# Editing a nanobody against a Sel1 repeat protein

The starting design was a nanobody (VHH) seated on a mostly helical patch of a Sel1 repeat family protein from Parvularcula. All structures and binding outcomes here were computed, not measured.

Target: MSIETRIEEILSAERVPSADEMYRMGIEASTGVEGGGVDLVAAHKWFNLAALQGNEEAMFYRRQITEEMDSRQVAAAQRDAREWLRKHRPAVTPAA

Starting nanobody: EVQLVESGGGLVQAGGSLRLSCVASGITLEDDLTAWYRQPPGNERDWVATILGDITGYADSVKGRFTVSRDNAKNTLYLQMNSLEPEDTATYYCWDVDSDIWGQGTLVTVSS

Structure prediction before any mutation:
Amino acid sequence: MSIETRIEEILSAERVPSADEMYRMGIEASTGVEGGGVDLVAAHKWFNLAALQGNEEAMFYRRQITEEMDSRQVAAAQRDAREWLRKHRPAVTPAA
Amino acid sequence: EVQLVESGGGLVQAGGSLRLSCVASGITLEDDLTAWYRQPPGNERDWVATILGDITGYADSVKGRFTVSRDNAKNTLYLQMNSLEPEDTATYYCWDVDSDIWGQGTLVTVSS
């Protein structure tokens, strides 16, 4: 791995996904893209995060997949979303 | 019966403050994804704020002026609105996303 590639990975790790990107990550998890099976807990987590930024599609699909989940899975997804925000949300992002 | 009831709307002058309440019955709000929306006269309904547990999110147009909160003992969602502008004039709705229940709305009018 080149030094330039390493730097790009570090900079990318500091970027917070947009609401639309989070919604798409939720869709991917709910459909099993990327060679993994369906992961409704991960999907619900990403939809929670997108919904907290006002993404209405995420609010809709979050509700729909909840009907296929038990209460422990829903609680896990909500915990995972809270933990993600605690670890990745930037403290301050300058407007300009 | 499951019900959300908003209150606290009214006429207020620009620069003023208002606190809206949304009382839930038949469901418990504590762990639900809940949100405030508003519908300006003649326009579509717009997202205002969302709360999940102790985590909140706000539309850019209200960030820094509005605060969403929940009192679990009263099963009530609040929206504290400060520094109100005429553009904040709307009917405000609470929504419990998990149960897909909307309140009937409360009208806020902000005059110059």

Numbering runs sequentially along each chain, without an antibody scheme. In the binder's CDR2, T50, L52 and I55 gathered around the target's own L52, and D54 paired with target R82. In CDR3, W95 and V97 rested on target M59, while D98 and D100 formed salt bridges with target R62 and R63. CDR1 reached target Q78 and R62 through D31 and L33. The framework joined in too, with Y37 against target E56 and W47 against target Q53 and G54.

## Trial 1: V97D

Binder V97, which lay against target M59, became aspartate. Basically, V97D pushed predicted binding sharply downward. No reliable pose emerged, so I can only suspect that a charge was unwelcome beside the methionine.

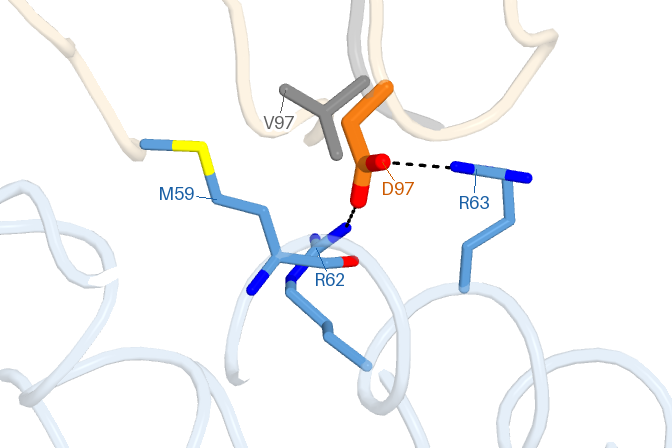
V97D near target M59, R62 and R63, with the old side chain gray, the new one orange and target residues blue. Throughout, dashed lines are the polar contacts of just the one model drawn; some don't hold up in repeat predictions, and the text doesn't count them.

## Trial 2: V97A

The same valine on target M59 was trimmed to alanine. Versus the running best, V97A was predicted to bind worse. Alanine only grazed target M59 and R63, and binder L52 lost target Q78. Removing two methyl groups probably left the spot underfilled.

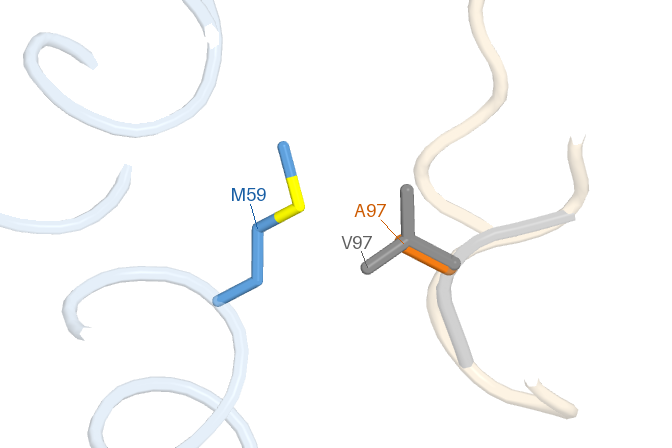
V97A beside target M59, with the old binder laid onto the new pose.

## Trial 3: V97S

Serine, small and polar, replaced binder V97 against target M59. Predicted affinity fell steeply. The serine hydrogen-bonded to target R62 through both backbone and side chain, but that apparently could not replace the lost nonpolar contact with M59.

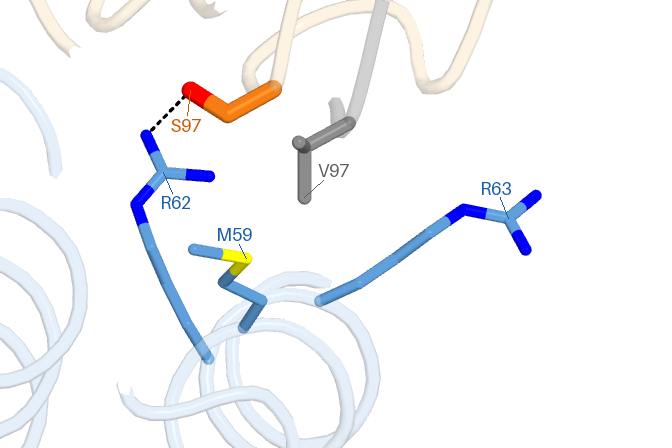
V97S with target M59, R62 and R63.

## Trial 4: G57R

Binder G57 in CDR2, which just brushed target L52, became arginine. This drove modelled binding far down. The arginine only skimmed target L85, and the pose shifted. Binder Y37 gained target M59, but binder L52 lost target N48 and Q78, and binder D54 lost its salt bridge. There was probably too little room for a long side chain.

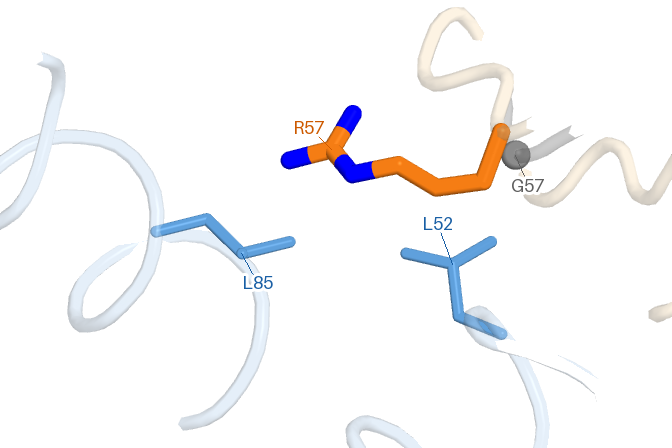
G57R with target L52 and L85.

## Trial 5: D100E

Binder D100, which leaned on target R63 and paired with its charge, was lengthened to glutamate. Against the running best, D100E was predicted to bind about equally well, and it was not kept. Both interactions survived, suggesting that the flexible arginine could accommodate an extra methylene.

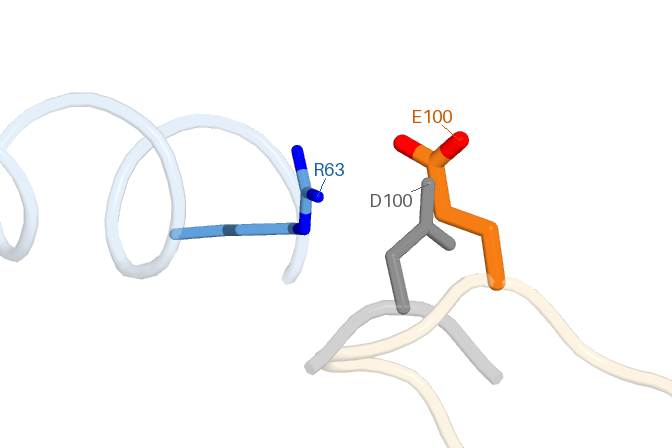
D100E beside target R63.

## Trial 6: D31G

Binder D31 in CDR1, which made a backbone hydrogen bond to target Q78, became glycine. Predicted affinity rose, and D31G was carried forward into the running best. The glycine had no steady contact with the target, so the contacts do not explain the gain. Extra backbone freedom or the loss of a charge may have helped the loop settle.

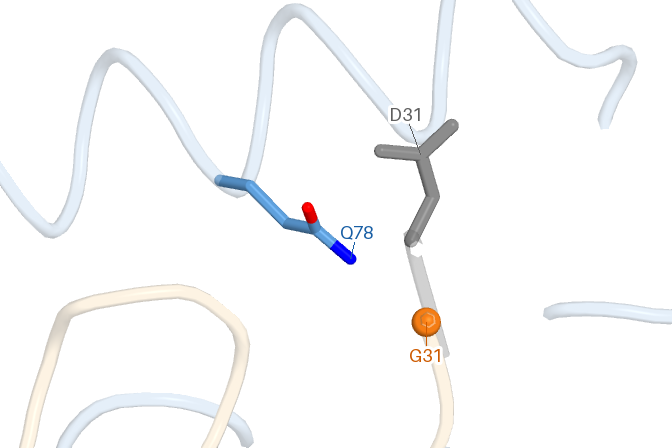
D31G with target Q78.

## Trial 7: L52W

On the D31G design, binder L52, lying against target N48 and Q78, became tryptophan. Basically, this moved predicted binding nowhere, and leucine stayed. The ring kept both partners and added target H44, L52 and A81. The site evidently had room, but touching more residues brought no clear advantage.

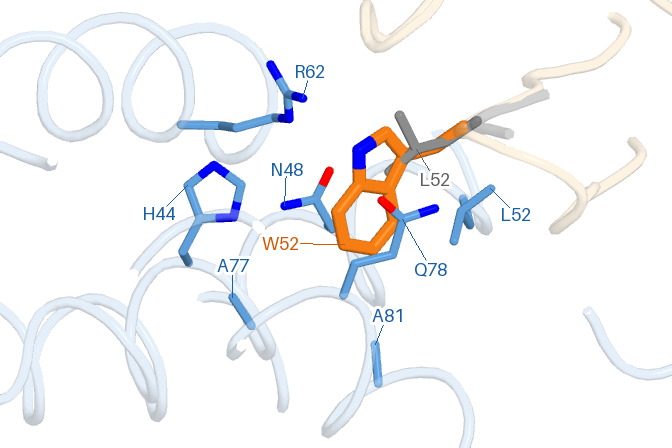
Binder L52W among target H44, N48, L52, Q78 and A81.

## Trial 8: D100Q

Binder D100, which in the running best touched target R63 without a salt bridge, became neutral glutamine. D100Q was expected to bind about as well, and was not adopted. Glutamine still lay against R63, although binder V97 lost a backbone hydrogen bond to that arginine. The charge at position 100 looked dispensable.

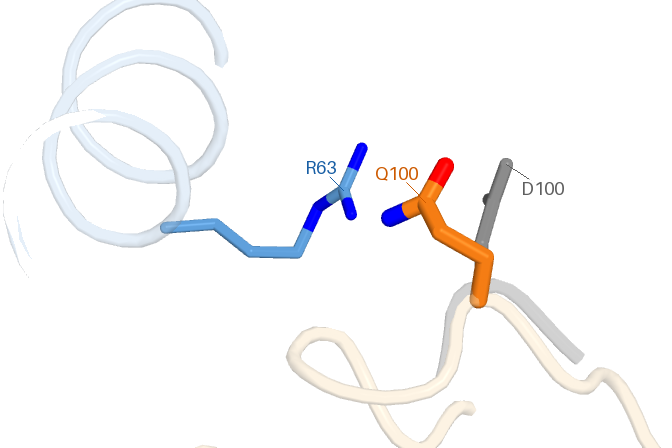
D100Q beside target R63.

## Trial 9: G57L

Leucine replaced binder G57, at the edge of target L52. Computed affinity dropped heavily, and there was no trustworthy pose to inspect. With a charged and a nonpolar replacement both faring so poorly, I would infer a need for glycine's small size or its unusual backbone angles.

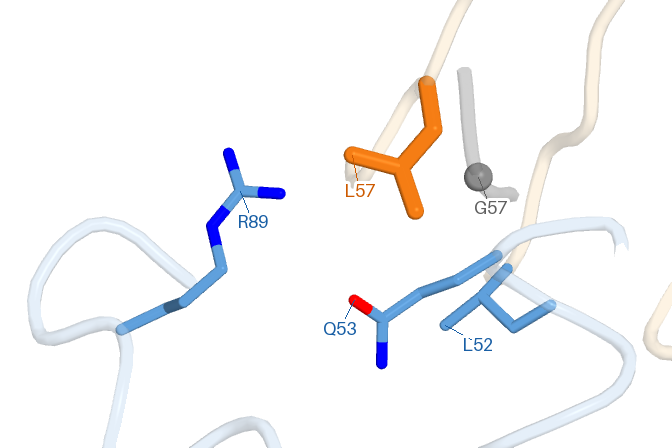
G57L with target L52, Q53 and R89.

## Trial 10: I55Y

Binder I55 in CDR2, nestled among target L52, R82 and L85, became tyrosine. The edit left predicted binding essentially where it was and was not kept. Tyrosine held the same partners, but binder W47 lost target L52, binder L52 lost target Q78, and binder D54 lost its salt bridge. The ring seemed to fit at some expense to its neighbours.

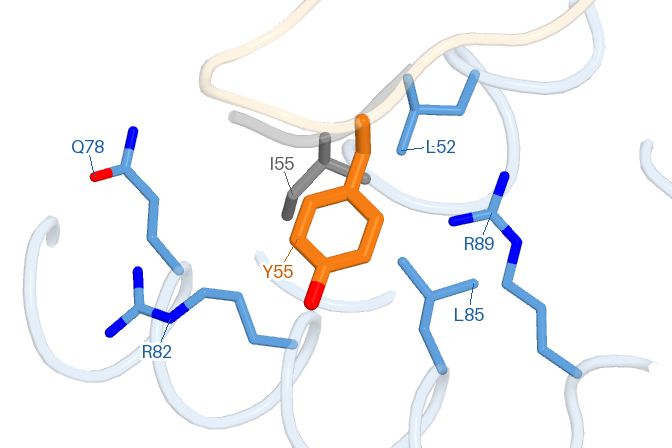
I55Y with target L52, Q78, R82 and L85.

## Trial 11: D54W

Binder D54, the CDR2 salt-bridge partner of target R82, became tryptophan. Versus the running best, D54W was predicted to bind worse. The bridge disappeared, and the ring made only glancing contact with target A95. It probably gave up a useful charge pair without finding a surface to cover.

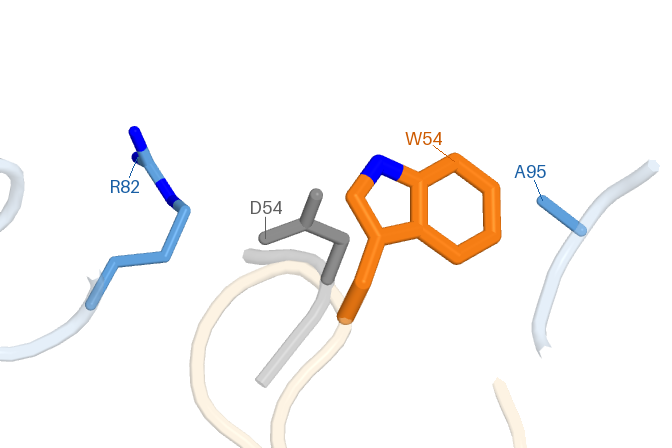
D54W with target R82 and A95.

## Trial 12: I55W

Tryptophan replaced binder I55 among target L52, R82 and L85. Predicted affinity went down. The ring retained target L52 and L85 and reached T93, but left R82, while binder L52 lost target Q78. Since tyrosine had been tolerated, the larger double ring may have exceeded what this spot could seat.

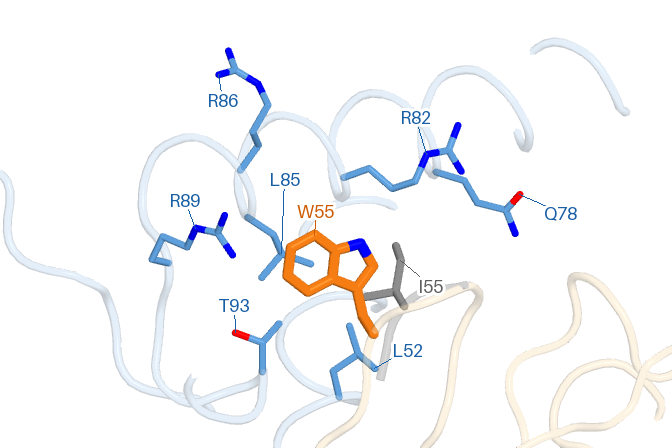
I55W with target L52, Q78, R82, L85 and T93.

## Trial 13: L52D

Binder L52, against target N48 and Q78, became aspartate. This sent modelled binding sharply downward. Aspartate hydrogen-bonded to target N48 but lost the leucine's packing. Given that tryptophan was tolerated, the position seemed to need nonpolar bulk, and a single hydrogen bond was unlikely to repay stripping water from a carboxylate.

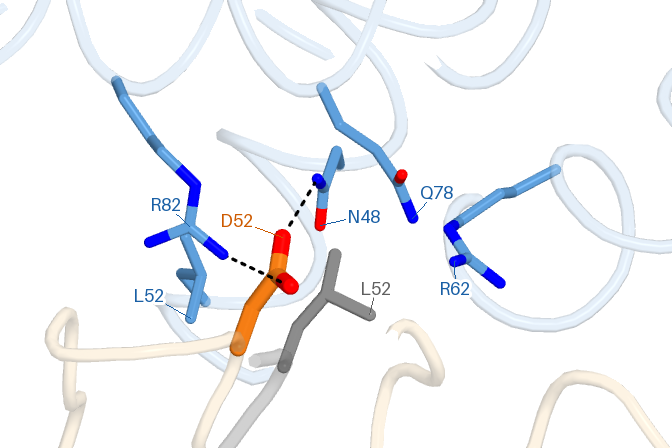
Binder L52D with target N48, L52, R62, Q78 and R82.

## Trial 14: V97L

Binder V97, which touched target M59 and made a backbone hydrogen bond to target R63, grew to leucine. Compared with the running best, V97L was predicted to bind far worse. Leucine still reached M59, but the pose moved, the hydrogen bond went, and binder W95 came off M59. Being hydrophobic was apparently not enough without the valine's compact shape.

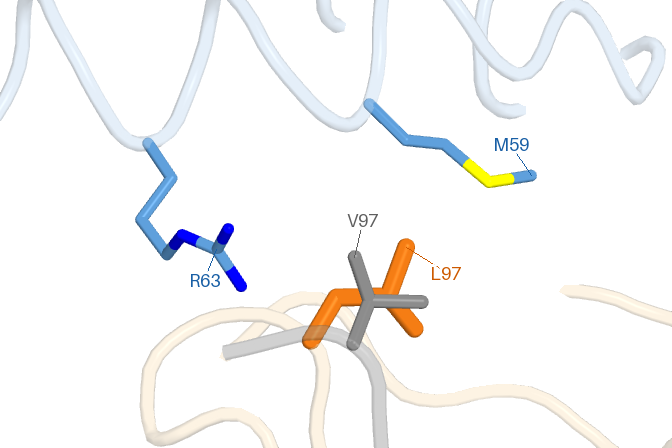
V97L with target M59 and R63.

## Trial 15: S99N

Binder S99 in CDR3, which had no lasting contact with the target, became asparagine. Predicted affinity stayed about level, and serine was retained. Asparagine found no steady partner either, as one might expect for a polar swap away from the contact surface.

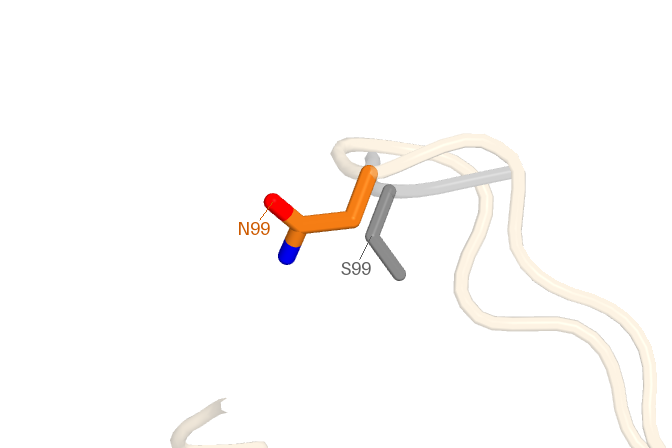
S99N, with no target residue close enough to be drawn.

## Trial 16: V97D

Aspartate again replaced binder V97, now on the D31G design, where the valine met target M59 and its backbone bonded to target R63. Once more, V97D pushed predicted binding far down. Aspartate kept the backbone bond and formed salt bridges with target R62 and R63, but lost M59. Those attractive-looking pairs probably could not offset lost packing and a partly buried charge.

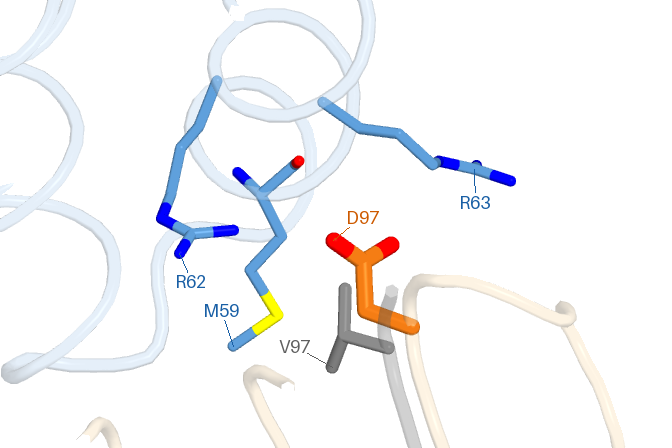
V97D with target M59, R62 and R63.

## Trial 17: D98W

Binder D98 in CDR3, salt-bridged to target R62, became tryptophan. Versus the running best, D98W was expected to bind far worse. No dependable pose came out, so the cause could have been the missing charge, the added bulk or both.

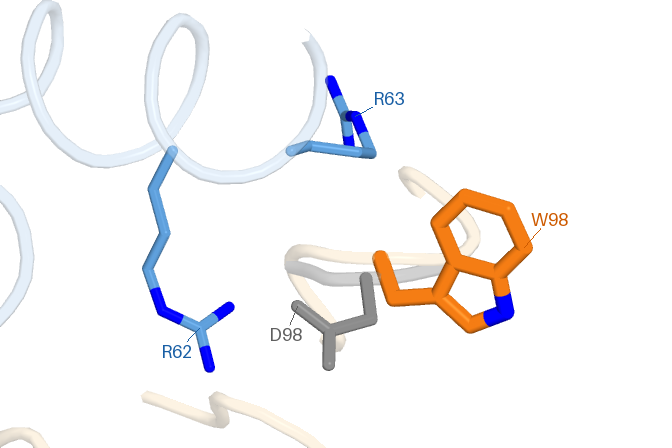
D98W with target R62 and R63, the variant laid onto the earlier design's pose.

## Trial 18: I55M

Methionine replaced binder I55 against target L52, R82 and L85. Predicted affinity went up, and I55M joined D31G in the running best. Methionine kept those partners and added target A81, while binder D54 now also packed against R82. An unbranched, flexible chain could probably follow this helical surface more closely than isoleucine or either aromatic ring.

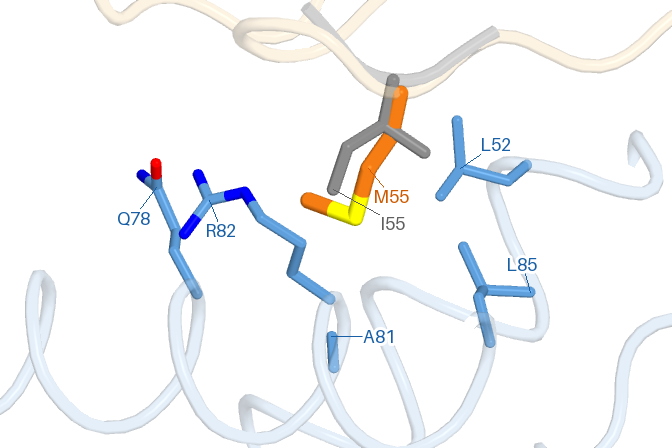
I55M with target L52, Q78, A81, R82 and L85.

## Trial 19: T50M

Binder T50 in CDR2, which rested on target L52, became methionine. Basically, T50M pushed computed binding downward. Methionine kept target L52 and reached A51 and M59, but binder L33 lost target M59 and binder Y37 lost its packing against target E56. The longer chain seemed to gain its contacts by displacing others.

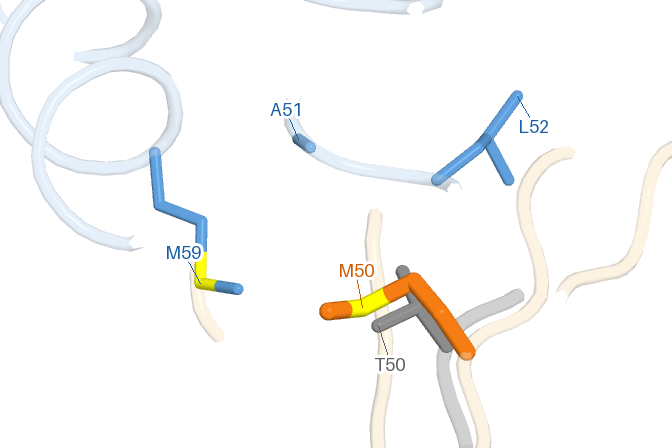
T50M with target A51, L52 and M59.

## The final design: D31G and I55M

The best design overall carried D31G and I55M. It was predicted to bind far better than the start, and its interface was modelled with confidence.

Final nanobody: EVQLVESGGGLVQAGGSLRLSCVASGITLEGDLTAWYRQPPGNERDWVATILGDMTGYADSVKGRFTVSRDNAKNTLYLQMNSLEPEDTATYYCWDVDSDIWGQGTLVTVSS

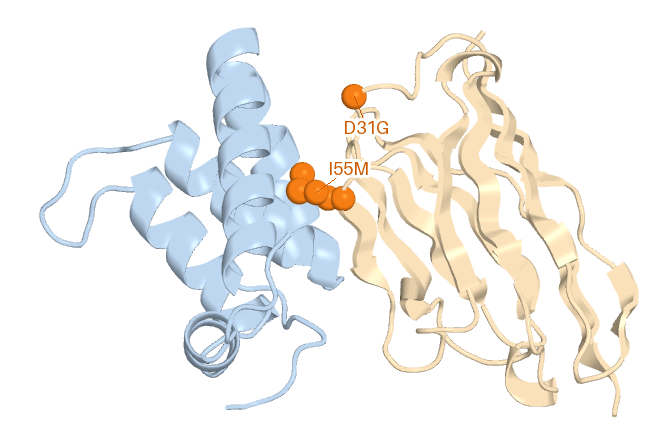
The whole final complex, with the target pale blue, the binder pale orange and the edited positions D31G and I55M as orange spheres.

## What this target wants

The predictions favored closely fitted nonpolar side chains on two patches. Target M59 was covered by binder L33, W95 and V97, and valine beat every smaller, larger, polar or charged replacement tried at 97. Around target L52 and the nearby helical surface, CDR2 did best with flexible methionine at 55, leucine or tryptophan at 52, and threonine over methionine at 50. Binder Y37 and W47 supplied framework contacts but were never varied.

Beside those patches, the predictions favored keeping binder D54 and D98 opposite target R82 and R62, although each was tested only against tryptophan. Binder positions 99 and 100 accepted conservative polar swaps, and glycine was preferred at 31 and 57.

They argued against charge at binder 52 or 97, bulk at 57, and tryptophan at 54, 55 or 98. New hydrogen bonds and salt bridges did not rescue predicted binding when they came at the cost of snug nonpolar packing.